An aspartate at the end of a short strand stands out in this binding site, where the nanobody's CDR2 loop gathers around it. The target is a coil containing protein from an unclassified Caudoviricetes phage, possibly just one domain of it.

Target: MSTNYVLLDNAKGSVECLEHSNKFDLELGVGSVEPHYLSLDNLTLEELKEINQQLTNLISYFDPDYRECKVD

Starting nanobody: QVQLQESGGGLEQAGDSLRLSCAASGLTSSTYAMGWFRQAPGKEREFVAYILSGSGRPYYTNSVKGRFTISRDNAKNTVYLQMNSLKPEDTAVYYCARNDNLLHTNDPEFYNYWGQGTQVTVSS

Backbone model:
């Protein structure tokens, strides 16, 4: 049994994270008549942190004014 | 204000098909998940399926994969649950619900808006 989180949902597709027993499956979907899904399974929290760090680095490279907003 | 109304429930025999509808009012500009949940007598409400408003991506609980199909009609602001190959185990009150925060999308406690429910009864 997983707990599902939606990270992205728009006309291009979806990115979902499915948590199970402190492991994480990262699923990408492209919506169509025959939808296609790819999944990177059994990630650890540390691997999620690695992905997050690299996304932050990528965004900062293209947007020098980028900063994370904290929502309390 | 978001309002949800289910319809289409009824008495069916095992192996039959049935289509549930969920009409929604109160449009929003944000993305959300529309879900179907069911509750059998004496049991807790359980997740059946959801569909994402942006991509249209469906997700199903294992027991209904291949038998149930969730879909939507944006022109009518309506979500459907096509239930094929019905089993007595599918007997329940089916609820339409909406999750606006996209967290815990297969968990009924995280759905913000609920319909009143429609009864589906499947005899052997």
């Amino acid at each position: 049994m997983s707990t599902n989180y939606v990270l992205l949902d728009n006309a291009k597709g979806s990115v979902e994270c499915l948590e199970h027993s402190n492991k994480f499956d990262l699923e990408l979907g492209v919506g169509s008549v025959e939808p296609h899904y790819l999944s990177l399974d059994n990630l650890t929290l540390e691997e999620l942190k690695e992905i997050n760090q690299q996304l932050t680095n990528l965004i900062s490279y293209f947007d020098p004014d980028y900063r994370e907003c904290k929502v309390d | 204000q978001v309002q949800l109304q289910e319809s289409g429930g009824g008495l069916e025999q095992a192996g039959d098909s049935l289509r549930l509808s969920c009409a929604a009012s109160g449009l929003t500009s944000s993305t959300y998940a529309m879900g179907w949940f069911r509750q059998a007598p004496g049991k807790e409400r359980e997740f059946v399926a959801y569909i994402l408003s942006g991509s249209g991506r469906p997700y199903y609980t294992n027991s209904v994969k291949g038998r149930f199909t969730i879909s939507r009609d944006n022109a009518k602001n309506t979500v459907y649950l096509q239930m094929n190959s019905l089993k007595p185990e599918d007997t329940a009150v089916y609820y339409c619900a909406r999750n606006d925060n996209l967290l815990h999308t297969n968990d009924p406690e995280f759905y913000n808006y609920w319909g009143q429910g429609t009864q589906v009864t499947v005899s052997s």

Every structure and binding effect described here is predicted by computation, with nothing measured. Numbering is sequential along each chain, not by an antibody scheme.

At the start, CDR2 meets the target's Asp9 and neighboring strands, while CDR3 pairs backbone to backbone with the strand carrying target Asn4, Tyr5 and Val6. Each mutant is made from, and compared with, the best design so far, called the template.

## Mutant 1: positions 50 and 57

In CDR2, Tyr50 hydrogen-bonds to target Asn4 and Glu16, while Arg57 forms salt bridges with target Glu16 and Glu27 and packs against Glu16 and Tyr37. What does Y50K/R57S do?

Result: The mutant ranks far worse, with no reliable binding pose. Lysine probably cannot reproduce the tyrosine's rigid reach, and serine is much shorter than arginine, but the effects cannot be separated.

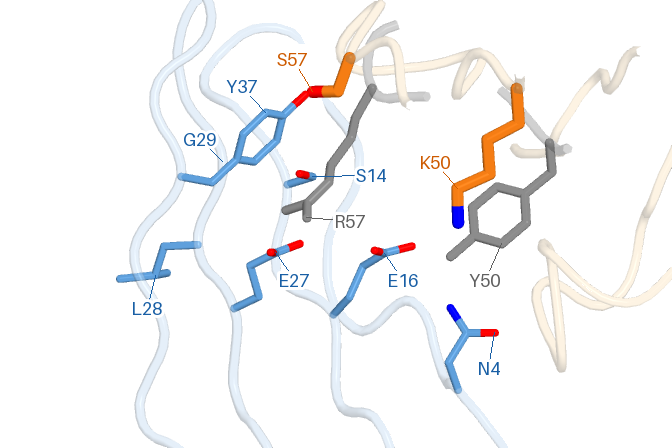
Y50K/R57S near target Asn4, Glu16, Glu27 and Tyr37, with old side chains gray, new ones orange and target residues blue. These views use one predicted model apiece and draw its polar contacts as dashes; a bond that most other predictions lack is treated as absent in the text.

## Mutant 2: position 102

Leu102 in CDR3 packs against target Val6 and shares a backbone hydrogen bond with it. How does L102Y fare?

Result: It outperforms the template in silico and replaces it. Tyrosine keeps the Val6 contacts and adds packing and a hydrogen bond to target Asp9, although binder Arg57 stops packing on Glu16. A hydroxyl-tipped ring likely suits a spot between hydrophobic and acidic neighbors.

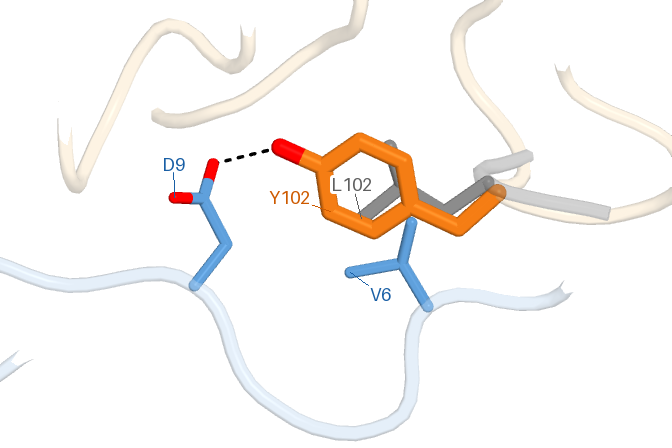
L102Y beside target Val6 and Asp9.

## Mutant 3: position 55

Ser55 in CDR2 hydrogen-bonds to target Asp9 through both backbone and side chain, and rests against Gly13. What happens with S55R?

Result: This mutant underperforms badly in silico, and no convincing complex emerges. Despite a charge complementary to the aspartate, arginine is probably too bulky for this close approach.

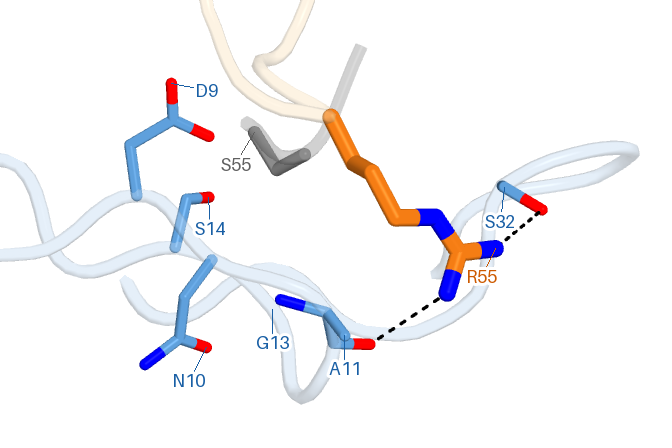
S55R among target Asp9, Asn10, Gly13 and Ser14.

## Mutant 4: positions 58 and 106

Pro58 in CDR2 only grazes target Tyr37. Asn106 in CDR3 hydrogen-bonds to the backbone of target Ser2 and Asn4, and both bonds to and packs against the Asn4 side chain. What follows from P58R/N106R?

Result: The ranking is far worse, and the pose is uncertain. Losing the asparagine's close bonds is a plausible cause, though removing proline could also loosen CDR2.

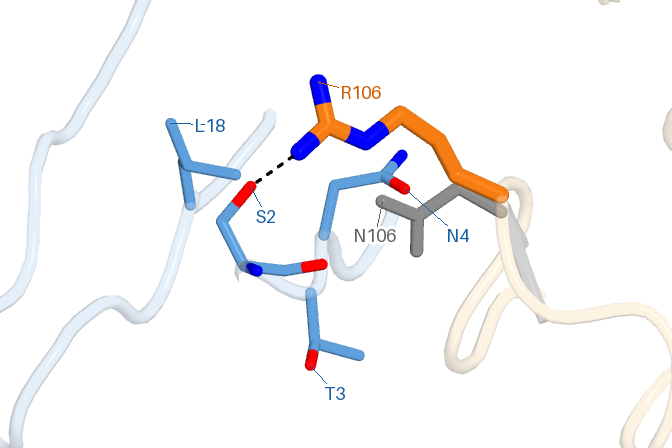
N106R near target Ser2, Thr3, Asn4 and Leu18.

## Mutant 5: position 52

Leu52 in CDR2 sits against target Val6, Asp9 and Glu16. How does L52W compare?

Result: It ranks far worse than the template and has no dependable pose. Leucine probably fills the available space, leaving too little for an indole ring.

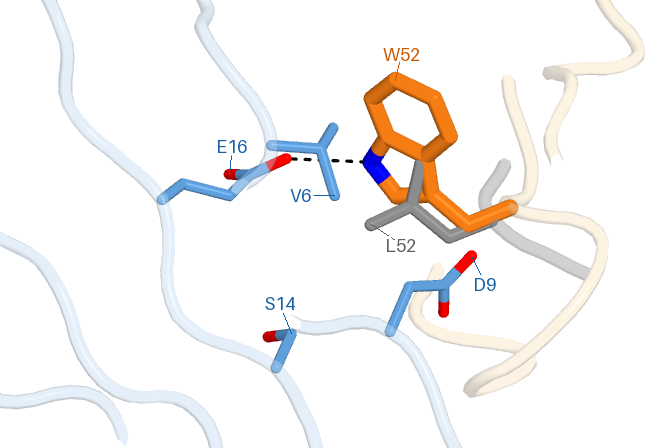
L52W facing target Val6, Asp9 and Glu16.

## Mutant 6: position 106

Binder Asn106 bonds with target Ser2 and Asn4. What is the effect of N106S alone?

Result: The mutant underperforms by a wide margin in silico, without a credible pose. Serine is polar but shorter, and presumably cannot replace an amide that donates and accepts hydrogen bonds at separate atoms.

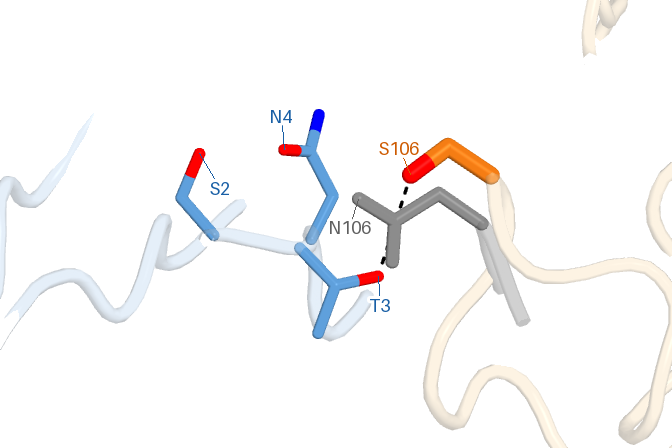
N106S next to target Ser2, Thr3 and Asn4.

## Mutant 7: position 59

In the template, Tyr59 of CDR2 packs on target Asn4 and Leu18 and hydrogen-bonds to Ser2. What does Y59F change?

Result: The two rank about equally, so the template stays. Phenylalanine keeps the packing and loses the bond, suggesting that the hydroxyl contributes little.

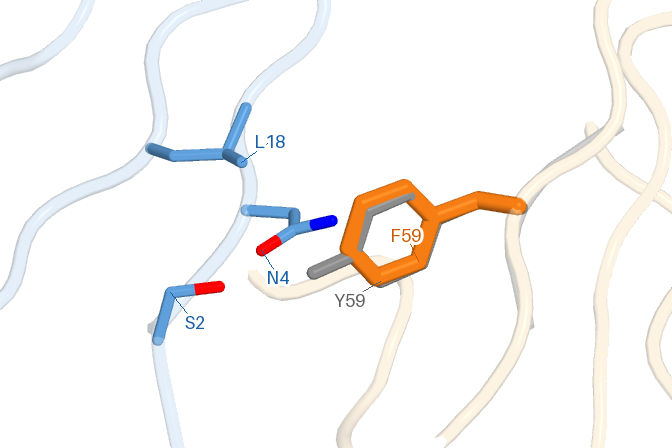
Y59F beside target Ser2, Asn4 and Leu18.

## Mutant 8: positions 50, 57 and 58

Binder Tyr50 bonds to target Asn4 and Glu16, Arg57 pairs with Glu16 and Glu27 and leans on Tyr37, and Pro58 brushes that same target tyrosine. Where does Y50F/R57K/P58D rank?

Result: It ranks far worse, and cannot be placed with confidence. Phenylalanine lacks the bonding hydroxyl, lysine alters the charged group's geometry, and aspartate adds negative charge near an acidic surface. Any of these could contribute.

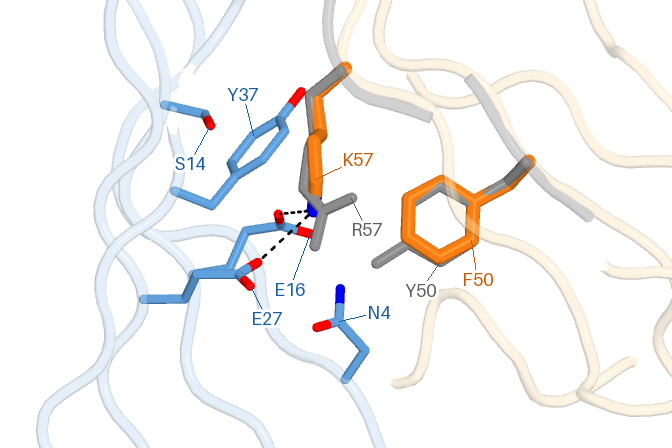
Y50F/R57K near target Asn4, Glu16, Glu27 and Tyr37.

## Mutant 9: positions 104 and 105

His104 and Thr105 in CDR3 both pair with the backbone of target Asn4. The histidine also packs on target Thr3 and Tyr5 and hydrogen-bonds to Tyr5. How does H104R/T105V perform?

Result: The pair ranks better and becomes the template. Backbone pairing and packing persist, while the Tyr5 bond disappears, so the contacts do not explain the gain. Valine's preference for strands may help, but neither substitution is tested alone.

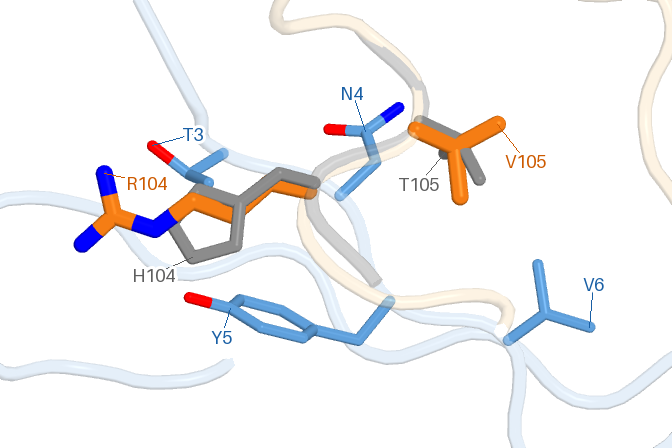
H104R/T105V along target Thr3, Asn4, Tyr5 and Val6.

## Mutant 10: positions 50, 55 and 59

Binder Tyr50 bonds to target Asn4 and Glu16, Ser55 engages Asp9, Asn10 and Gly13, and Tyr59 touches Ser2, Asn4 and Leu18. What comes of Y50K/S55T/Y59Q?

Result: It heavily underperforms the template in silico, yielding no trustworthy pose. Losing both rings around target Asn4 may be costly, as may threonine's extra methyl, but the blame cannot be assigned.

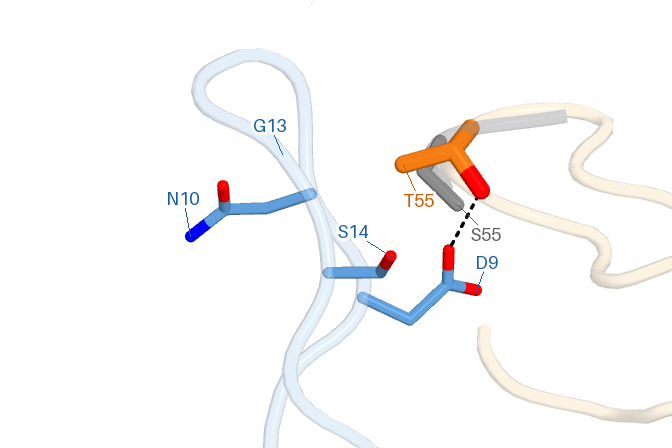
S55T beside target Asp9, Asn10, Gly13 and Ser14.

## Mutant 11: positions 52 and 106

Binder Leu52 packs against target Val6 and Asp9, and Asn106 bonds to target Ser2 and Asn4. How does L52Y/N106S do?

Result: The mutant ranks far worse, with its placement unresolved. N106S alone had the same effect on an earlier template, so little is learned about tyrosine at position 52.

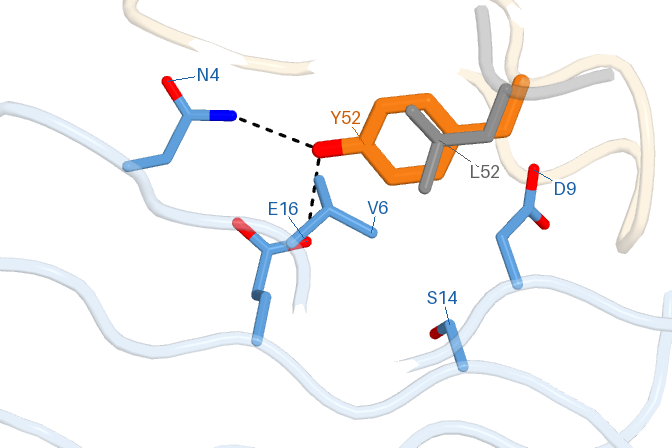
L52Y near target Val6, Asp9 and Glu16.

## Mutant 12: position 57

Binder Arg57 makes salt bridges with target Glu16 and Glu27 and packs on Tyr37. What does R57M bring?

Result: Methionine outperforms arginine in silico and is carried forward. The salt bridges give way to packing against target Ser14, Gly29, Val30, Pro35 and Tyr37. Binder Leu52 also packs on target Glu16, and the Pro58 backbone bonds to Tyr37. Covering this largely nonpolar patch appears to be worth more than the charge pairs.

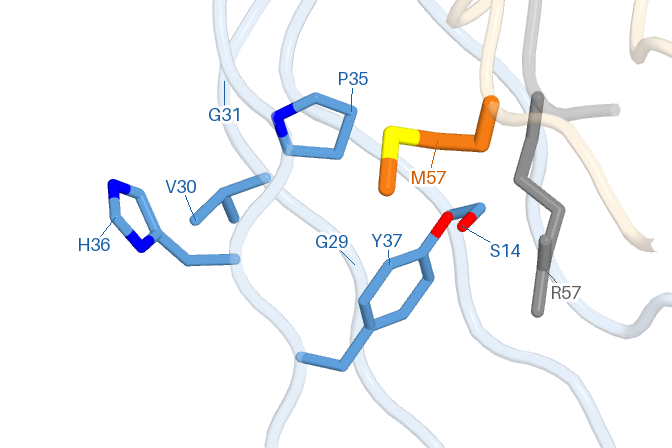
R57M among target Ser14, Gly29, Val30, Pro35 and Tyr37.

## Mutant 13: positions 103 and 106

In CDR3, Leu103 lies against target Tyr5, and Asn106 bonds to target Ser2 and Asn4. What is the outcome of L103Y/N106M?

Result: It ranks worse and is dropped. Tyr103 still packs on target Tyr5, to which Arg104 gains a bond. Met106 packs along target Ser2 to Asn4 and makes a backbone bond to Thr3, but lacks the amide's bonds. Binder Ser55 loses its bond to Asn10, and Tyr59 loses Ser2 and Leu18. Given N106S, the missing amide is the likelier cause, though it is not isolated here.

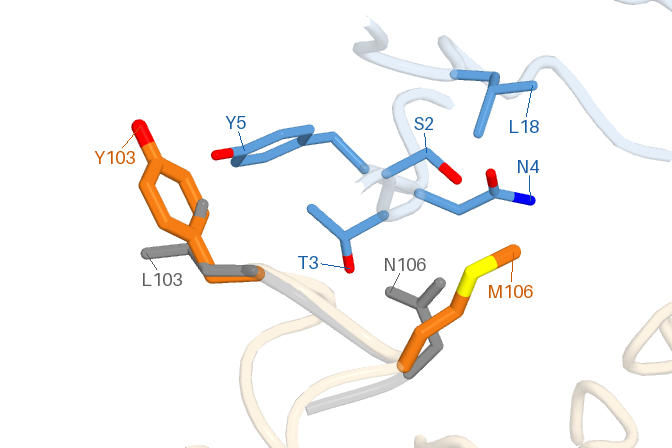
L103Y/N106M along target Ser2, Thr3, Asn4 and Tyr5.

## Mutant 14: position 105

Binder Val105 meets target Asn4 through backbone pairing. What difference does V105I make?

Result: The ranking is essentially level, and valine stays. Isoleucine keeps the pairing and adds packing on target Asn4 and Val6, suggesting that this position works mainly through its backbone.

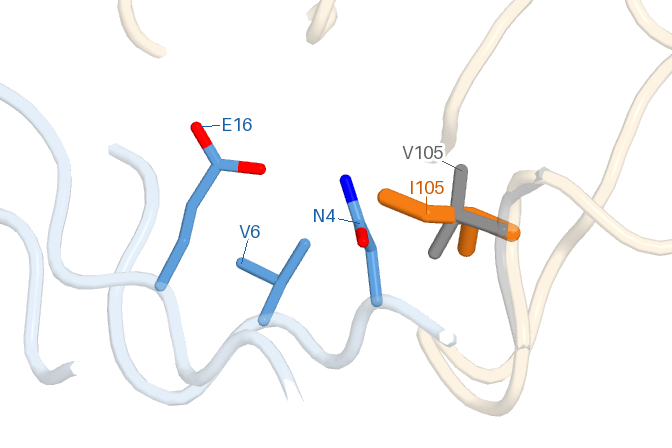
V105I near target Asn4, Val6 and Glu16.

## Mutant 15: positions 31, 53 and 103

Thr31 in CDR1 scarcely reaches target Asp9, the backbone of Ser53 in CDR2 bonds to that aspartate, and Leu103 in CDR3 packs on target Tyr5. How does T31N/S53I/L103W compare?

Result: This mutant outperforms the template in silico and takes its place. Asn31 gains a hydrogen bond to the target Asp9 backbone, Ile53 keeps its backbone bond, and Trp103 packs on Tyr5. The new bond or the broader ring could help, but neither can take sole credit.

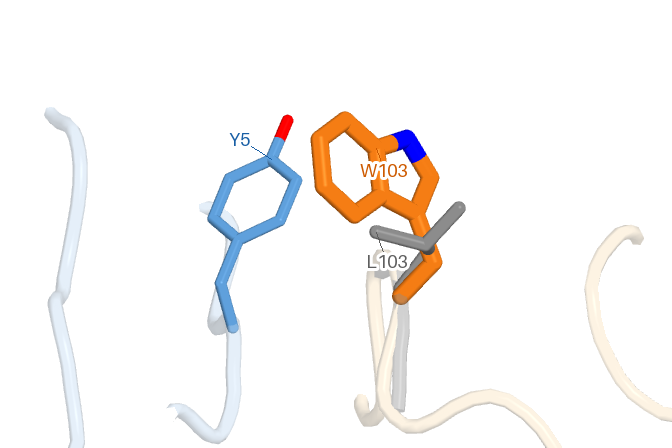
L103W beside target Tyr5.

## Mutant 16: positions 55 and 57

Binder Ser55 bonds to target Asp9 and Asn10 and touches Gly13, while Met57 covers target Ser14, Gly29, Val30, Pro35 and Tyr37. What does S55T/M57I do?

Result: It underperforms in silico, leaving the template unchanged. Thr55 keeps its bonds to target Asp9 and packs on Asp9, Gly13 and Ser14, but loses Asn10. Ile57 reaches only Gly29 and Tyr37. The backbone bonds from binder Ile53 to Asp9 and Pro58 to Tyr37 also vanish. Branching near the backbone at either position may disturb the loop's fit.

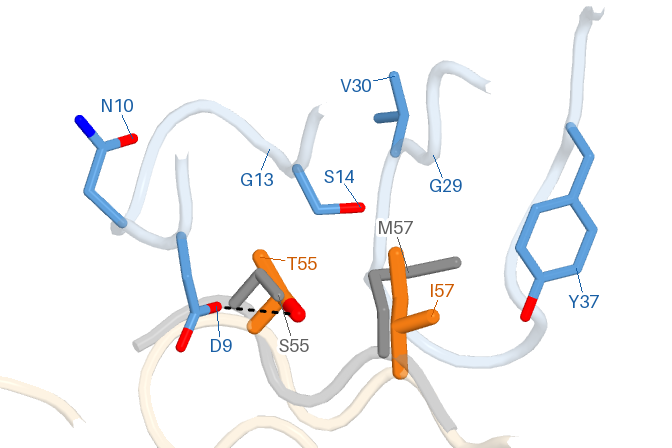
S55T/M57I near target Asp9, Gly13, Ser14, Gly29 and Tyr37.

## What the target wants

The best design is mutant 15, carrying T31N/S53I/R57M/L102Y/L103W/H104R/T105V. It ranks far better than the starting nanobody and has a confidently predicted interface.

Final nanobody: QVQLQESGGGLEQAGDSLRLSCAASGLTSSNYAMGWFRQAPGKEREFVAYILIGSGMPYYTNSVKGRFTISRDNAKNTVYLQMNSLKPEDTAVYYCARNDNYWRVNDPEFYNYWGQGTQVTVSS

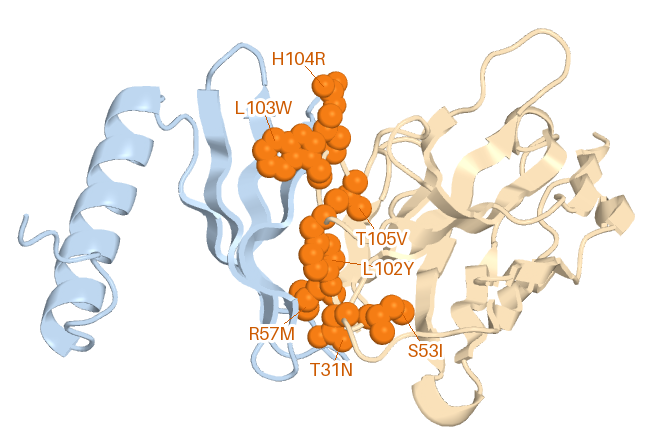
The final complex, with the target pale blue, the binder pale orange and side chains that differ from the start as orange spheres.

The predictions favor a CDR3 that pairs with the backbone of target Asn4 and Val6, with tyrosine at 102 reaching Asp9 and an asparagine amide at 106 bonding to Ser2 and Asn4. Position 105 accepts valine or isoleucine. Trp103 and Arg104 against target Tyr5, and Asn31 beside Asp9, are supported only in combinations.

In CDR2, they favor backbone bonds from positions 53 to 55 to target Asp9, a small serine at 55, leucine at 52, and a long, flexible, nonpolar methionine at 57. The ring at 59 can do without its hydroxyl. Tyr50 and Pro58 are prudent to keep, though neither is changed alone. The modelled results argue against bulky replacements at 52 or 55, against giving up the amide at 106, and against choosing positive charge merely because the target is acidic.